# Designing a nanobody against a DUF1330 protein

The target is a DUF1330 domain-containing protein from Anaerofustis.

Target sequence: MSYYFIVNIYLKEKSKPEEYKDYIDLVKPIVEKYGGEYLVRTDEITYLTDDYTPDRIIIIRFKDIHSLNKCFDSKEYKQIENKRTGFVRSEAVVIGGSDENM

Starting nanobody, numbered sequentially along the chain: QVQLQESGGGLEQAGDSLRLSCAASGLSSFFNNLGWFRQAPGKEREFVAYISKGGGRTYYTNSVKGRFTISRDNAKNTVYLQMNSLKPEDTAVYYCARAIANLNLYDDEDYAYWGQGTQVTVSS

In silico complex, binder last:
């Protein structure tokens, strides 16, 4: 059973503050330390419907739900979290699923 | 570090009301859904109520629907359980807990970080 952390990012402002760029650079090593694997992190998005328009989509796979929870509960993550929450709106889900490669 | 602390328990008469509080600290921006459980003497801990981070999703066990209301004040990082029309069967230690990402709302194994509990006693 794999768990997928899926995040839709909406930029609050057209100009991006330096702190959000710092978050992007800092978060990947933290996620990977706790066993997360980035499957997708992209701003190359085609909108097929009018109501769903994220500026960036991130998909991270964890093999273990406890590792996912430890990652986002960690001291390292919490020290950088405000570099995201101050500058983008995030909508997120965690889904469980089979690891079926097609 | 996630910490949860319940308060507001006490001794009440049947038919009375009581409000419990759960003060939370250290919750992440993504994992901030909270629940109430209770454990009567000699019984397993059972689910009572759940609230999402935004407060838009609430869920109750059948025995408390219409009598208990869960709410939250995110500015104070506090979740409340308003318990109206109390019954002797509501006598238990009440625990606040943070849900893990796997949302089986009714299973205490799908909650991490538990408070110490607060005793509610309802006499007939």
């Amino acid at each position: 059973m794999s768990y997928y952390f899926i995040v839709n990012i909406y930029l609050k402002e057209k100009s991006k503050p330096e702190e959000y760029k710092d978050y992007i650079d800092l978060v990947k090593p933290i996620v990977e330390k706790y066993g997360g694997e980035y499957l997708v992190r992209t701003d190359e998005i085609t909108y097929l419907t009018d109501d769903y328009t994220p500026d960036r989509i991130i998909i991270i796979r964890f093999k273990d739900i406890h590792s996912l929870n430890k990652c986002f509960d960690s001291k390292e993550y919490k020290q950088i979290e405000n570099k995201r929450t101050g500058f983008v709106r995030s909508e997120a889900v965690v889904i469980g699923g089979s690891d079926e490669n097609m | 570090q996630v910490q949860l602390q319940e308060s507001g328990g006490g001794l009440e008469q049947a038919g009375d009301s009581l409000r419990l509080s759960c003060a939370a600290s250290g919750l992440s921006s993504f994992f901030n859904n909270l629940g109430w459980f209770r454990q009567a003497p000699g019984k397993e801990r059972e689910f009572v109520a759940y609230i999402s981070k935004g407060g838009g999703r609430t869920y109750y066990t059948n025995s408390v629907k219409g009598r208990f209301t869960i709410s939250r004040d995110n500015a104070k990082n506090t979740v409340y359980l308003q318990m109206n029309s109390l019954k002797p069967e509501d006598t238990a230690v009440y625990y606040c807990a943070r849900a893990i990402a796997n949302l089986n709302l009714y299973d205490d194994e799908d909650y991490a970080y538990w408070g110490q509990g607060t005793q509610v006693t309802v006499s007939s």

All structures and effects of edits described here come from computational predictions and are not measurements.

## Round 1: L105Y

Q: What does L105Y, in the binder's CDR3, do to the starting design?

A: It is computed to be neutral, so the starting design remains the template, the best design so far. Neither leucine nor tyrosine makes steady contact with the target here, which probably explains the indifference.

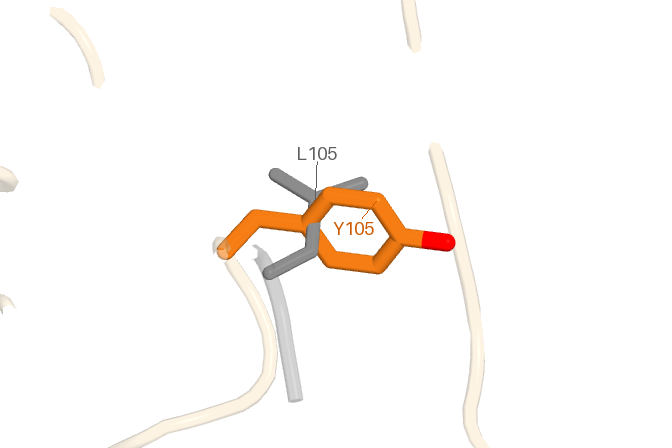
L105Y, with the old side chain gray and the new one orange; target residues, blue in these close-ups, are too distant to be drawn. These views use one predicted model apiece and draw its polar contacts as dashes; a bond that most other predictions lack is treated as absent in the text.

## Round 2: F30Y

Q: How does the design respond when F30Y adds a hydroxyl to a ring in CDR1?

A: The computed effect is negligible, and the template keeps Phe30. Both rings pack against the target's strand residues Phe5, Val7, Ser90 and Ala92 and its helix residues Phe72 and Arg84. Tyrosine adds hydrogen bonds to Arg84 and Ser90, but these may only repay the cost of taking its hydroxyl out of water.

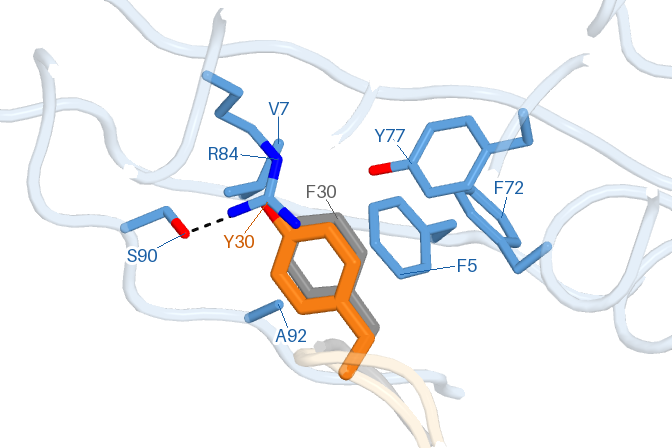
F30Y among target residues Phe5, Val7, Phe72, Tyr77, Arg84, Ser90 and Ala92.

## Round 3: S29D

Q: What follows when S29D puts a negative charge in CDR1?

A: The edit is computed to be favorable and joins the template. Ser29 hydrogen-bonds to the target's Glu81 and Arg84. Asp29 keeps the backbone hydrogen bond and packing with Glu81, adds packing on Thr85, and forms a salt bridge with Arg84. That charge pair likely outweighs a loss elsewhere, where the binder's Phe31 stops touching the target's Val94.

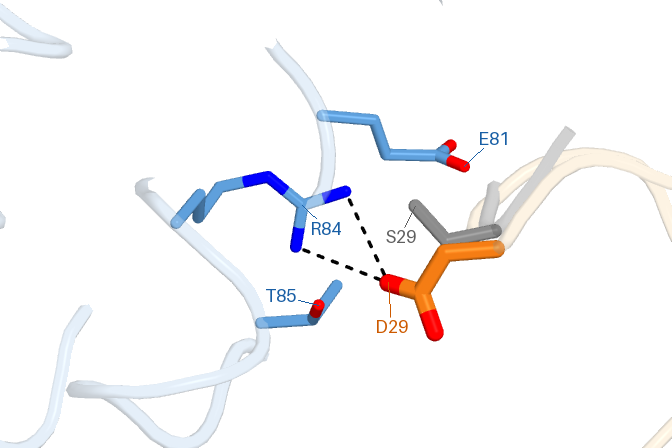
S29D beside target residues Glu81, Arg84 and Thr85.

## Round 4: F31K

Q: How does F31K, an aromatic-to-charged edit in CDR1, fare?

A: It is computed to be strongly unfavorable and is dropped. Phe31 rests on the target's helix residues Leu68 and Phe72, whereas the lysine variant cannot be placed reliably on the target. A charged amine is presumably a poor partner for this hydrophobic surface.

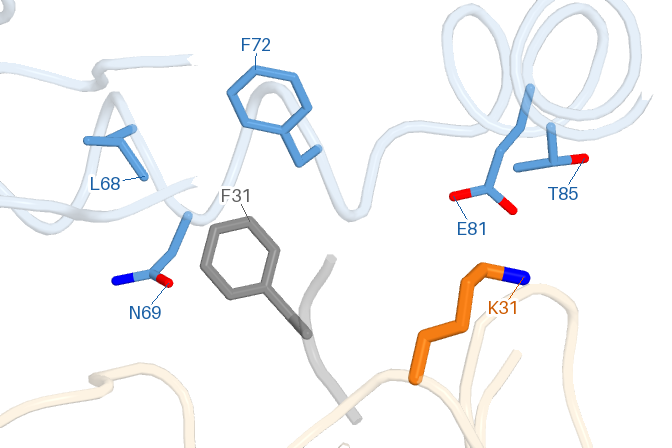
F31K laid onto the earlier design's pose, near target residues Leu68, Asn69, Phe72, Glu81 and Thr85.

## Round 5: A101H

Q: What happens when A101H enlarges a small CDR3 side chain?

A: The result is computed to be unfavorable, so Ala101 stays. Its backbone hydrogen-bonds to the target's Asn69, while His101 packs on Ile65 instead. The binder's Ile100 also loses Asn69, although its Phe31 gains packing on the target's Phe5 and Val94. The bulkier residue seems to shift the loop away from Asn69, at a cost the new packing does not cover.

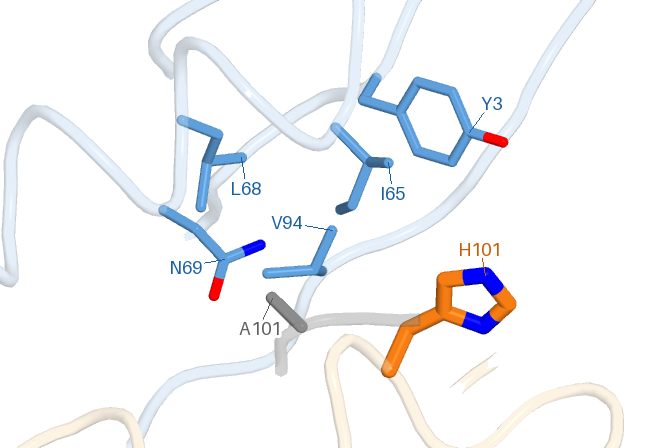
A101H with target residues Tyr3, Ile65, Leu68, Asn69 and Val94.

## Round 6: R98Y

Q: What is the effect of R98Y at the base of CDR3?

A: This edit is computed to be highly unfavorable, and the template is unchanged. Arg98 forms a salt bridge with Asp73 on a target helix. Tyrosine has no positive charge to offer, which may be why no dependable arrangement of the complex emerges.

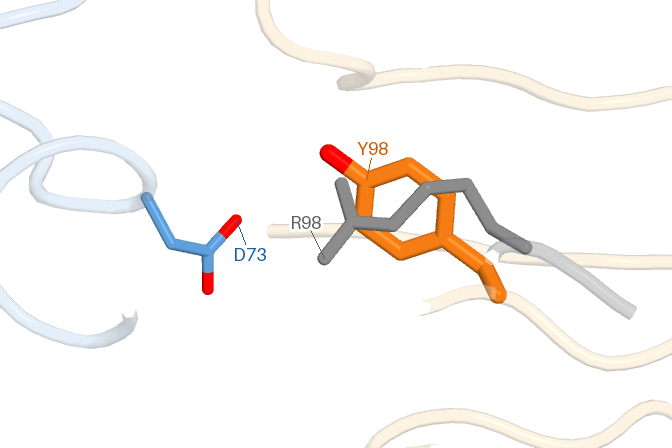
R98Y near the target's Asp73.

## Round 7: F30L

Q: How does F30L, which trades the CDR1 ring for a branched chain, compare with the template?

A: It is computed to be very unfavorable, and Phe30 is retained. With leucine, the binder's position becomes uncertain. Though still hydrophobic, leucine is probably too small and the wrong shape to span the pocket from the target's Phe5 and Val7 to Phe72 and Arg84.

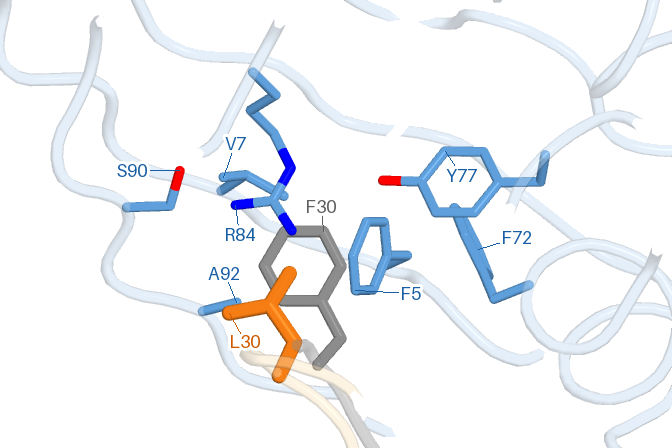
F30L among target residues Phe5, Val7, Phe72, Tyr77, Arg84, Ser90 and Ala92.

## Round 8: F31T

Q: What does the small, polar side chain of F31T do in CDR1?

A: Threonine is computed to be sharply unfavorable and is not kept. Phe31's packing on the target's Leu68 and Phe72 gives way to a complex with no trustworthy pose. Together with the lysine result, this suggests that the site needs a substantial nonpolar side chain.

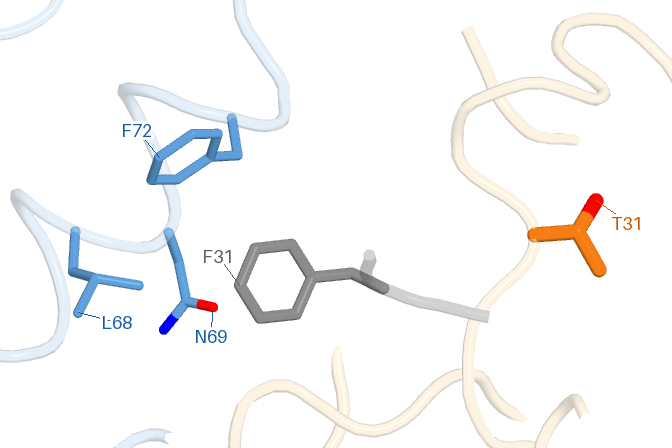
F31T laid onto the earlier design's pose, near target residues Leu68, Asn69 and Phe72.

## Round 9: R98W

Q: How does the binder fare with the large indole of R98W?

A: The edit is discarded, as it is computed to be strongly unfavorable. The binder's placement is unresolved, and bulk apparently cannot replace Arg98's salt bridge to the target's Asp73.

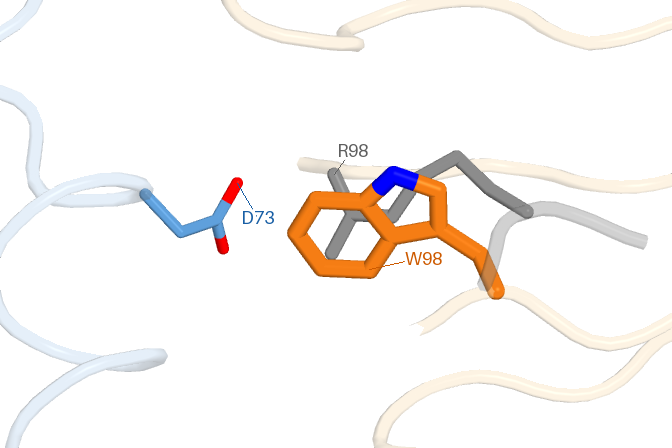
R98W near the target's Asp73.

## Round 10: R98S

Q: What about a short, polar residue at the same position, R98S?

A: Serine is also computed to be highly unfavorable, so Arg98 remains. It lacks both the reach and the charge that arginine brings to the target's Asp73, and again no reliable complex is predicted. Crowding by a ring is therefore unlikely to be the whole story behind the aromatic variants.

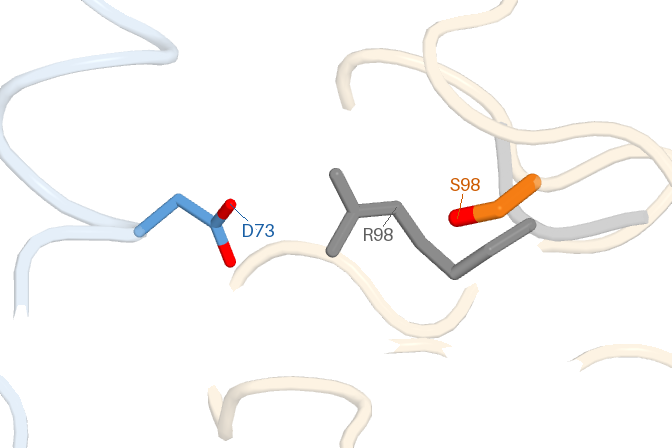
R98S near the target's Asp73.

## Round 11: I100P

Q: What results from placing a proline in CDR3 with I100P?

A: The change is computed to be very unfavorable and is set aside. Ile100 packs on the target's Asn69, but Pro100 has no lasting contact, although the binder's Asn102 now touches the target's Ile65. Proline restricts the backbone and lacks an amide hydrogen, so it may reshape the loop as well as lose the packing.

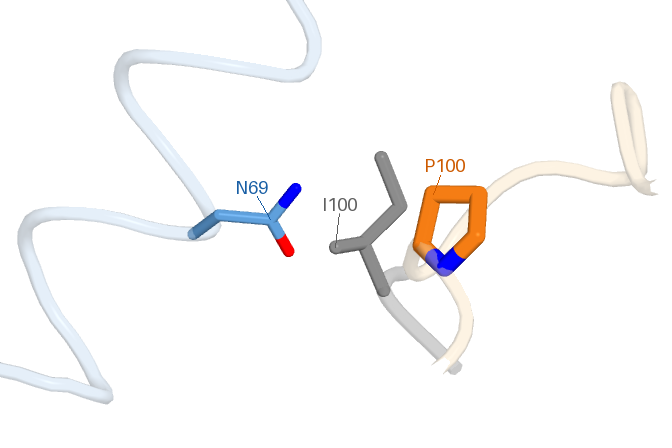
I100P near the target's Asn69.

## Round 12: R98M

Q: How does R98M, with its long, flexible side chain, perform?

A: Methionine is computed to be severely unfavorable, leaving the template as it is. The prediction does not settle on a convincing pose. Methionine resembles arginine's nonpolar stem without its charged tip, so the salt bridge to the target's Asp73 is the likeliest thing that all these replacements are missing.

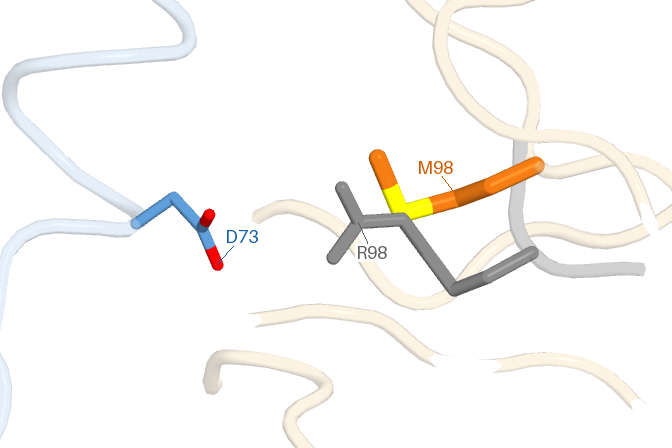
R98M near the target's Asp73.

## Round 13: I100L

Q: What comes of I100L, which moves a side-chain branch in CDR3?

A: Leucine is computed to be favorable and enters the template alongside Asp29. Like isoleucine, it packs on the target's Asn69, and the binder's Asn102 now hydrogen-bonds to that residue too. Moving the branch away from the backbone may let the loop settle more comfortably against the helix.

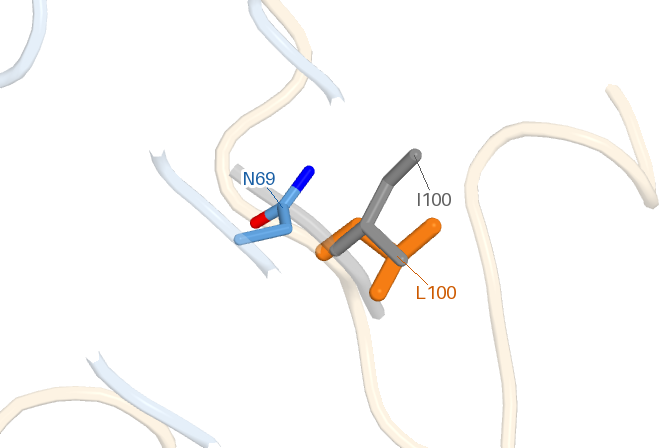
I100L near the target's Asn69.

## Round 14: F31L

Q: How does the design respond to F31L, an aliphatic replacement in CDR1?

A: This edit is computed to be favorable and is carried forward. In the current template Phe31 packs on the target's Phe72, while Leu31 packs on both Phe72 and Asp73. Unlike lysine or threonine, leucine keeps a fully nonpolar side chain here, and it may fit the helix surface better than a flat ring.

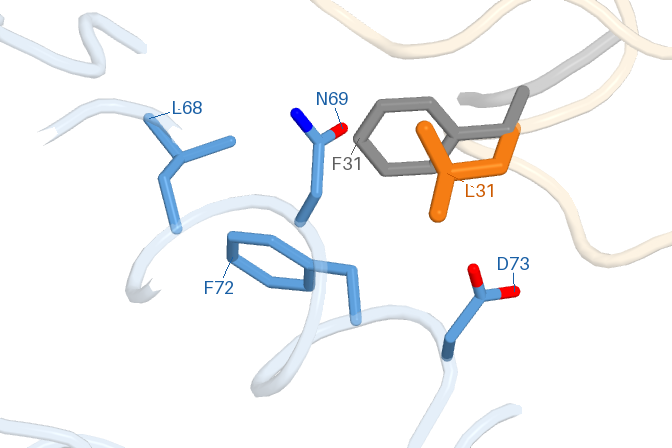
F31L with target residues Leu68, Asn69, Phe72 and Asp73.

## Round 15: L103R

Q: What happens when L103R brings a positive charge into CDR3?

A: Arginine is computed to be unfavorable, so Leu103 stays. Leucine packs on the target's strand residues Tyr3, Val94 and Ile95, whereas arginine makes no stable contact. Elsewhere, the binder's Gly26 gains a backbone hydrogen bond to the target's Lys78, its Asn102 touches Ile65, and its Leu31 trades Asp73 for Asn69. These shifts apparently do not make up for the lost hydrophobic packing.

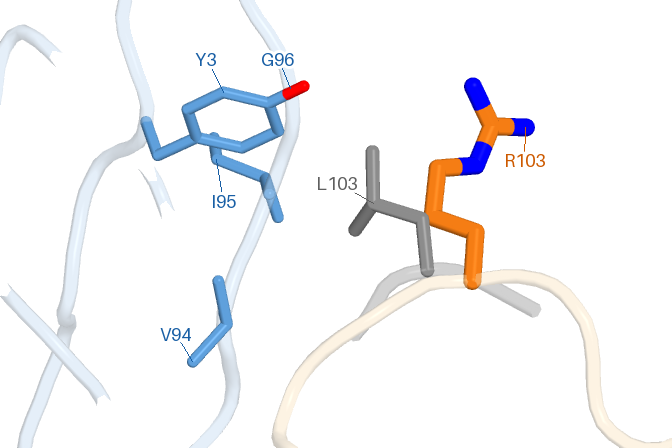
L103R with target residues Tyr3, Val94, Ile95 and Gly96.

## Round 16: D29L

Q: What is the effect of making a CDR1 position nonpolar with D29L?

A: It is computed to be strongly unfavorable, and Asp29 is kept. Aspartate pairs with the target's Arg84 and packs on Glu81 and Thr85. Leucine would remove the like-charge proximity to Glu81, yet the variant has no credible pose. Serine and aspartate both make polar bonds to Arg84, which suggests that this ability is what leucine lacks.

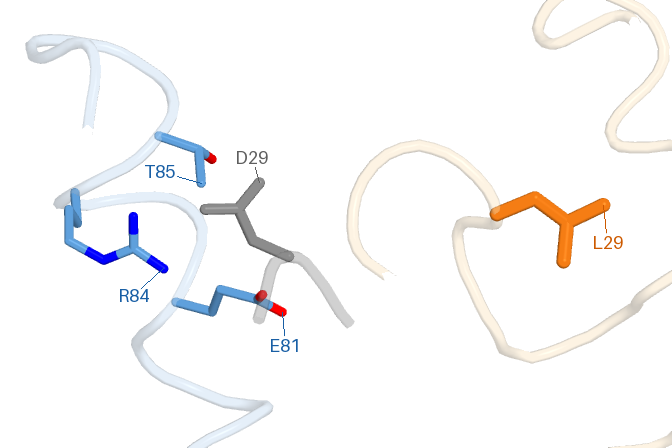
D29L laid onto the earlier design's pose, near target residues Glu81, Arg84 and Thr85.

## Round 17: F30I

Q: How does the β-branched side chain of F30I fare in CDR1?

A: Isoleucine is computed to be very unfavorable and is rejected. It still packs on the target's Phe5, Phe72 and Arg84 and adds Tyr77, but loses Val7, Ser90 and Ala92. The binder's Asp29 also stops packing on the target's Glu81. As with leucine, the likely problem is that it cannot fill the pocket as a ring does.

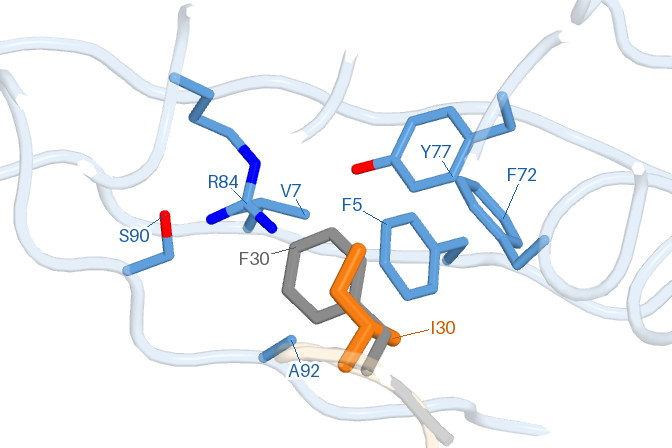
F30I among target residues Phe5, Val7, Phe72, Tyr77, Arg84, Ser90 and Ala92.

## The resulting design

The best design carries S29D, F31L and I100L. Together they are computed to be strongly favorable relative to the start, and the interface is predicted with confidence.

Final sequence: QVQLQESGGGLEQAGDSLRLSCAASGLSDFLNNLGWFRQAPGKEREFVAYISKGGGRTYYTNSVKGRFTISRDNAKNTVYLQMNSLKPEDTAVYYCARALANLNLYDDEDYAYWGQGTQVTVSS

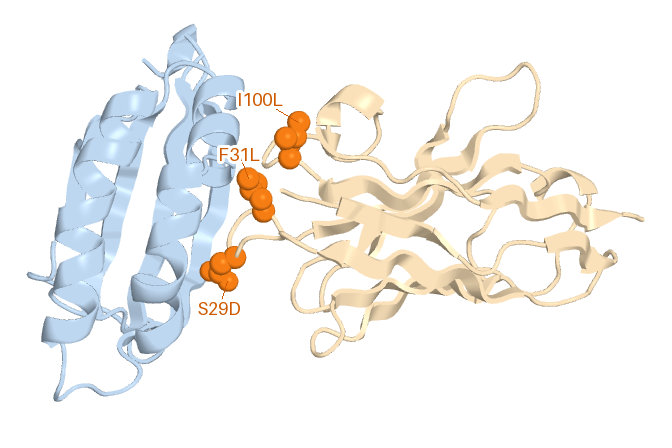
The whole final complex, with the target pale blue, the binder pale orange and the side chains that differ from the start as orange spheres.

## What this target wants from a binder

In CDR1, the predictions favor an aromatic ring at position 30, filling the pocket between the target's strands and helices. Phenylalanine and tyrosine serve about equally. Position 29 does best with aspartate, paired with the target's Arg84, and position 31 with leucine against Phe72 and Asp73.

In CDR3, they favor Arg98 for its salt bridge to the target's Asp73. The binder's Leu100, small Ala101 and Asn102 gather around the target's Asn69, while hydrophobic Leu103 covers the target's Tyr3, Val94 and Ile95. Binder position 105 makes no steady contact and accepts leucine or tyrosine.

The predictions argue most strongly against leucine at binder position 29, leucine or isoleucine at 30, lysine or threonine at 31, uncharged residues at 98 and proline at 100. Histidine at 101 and arginine at 103 carry smaller but clear predicted costs.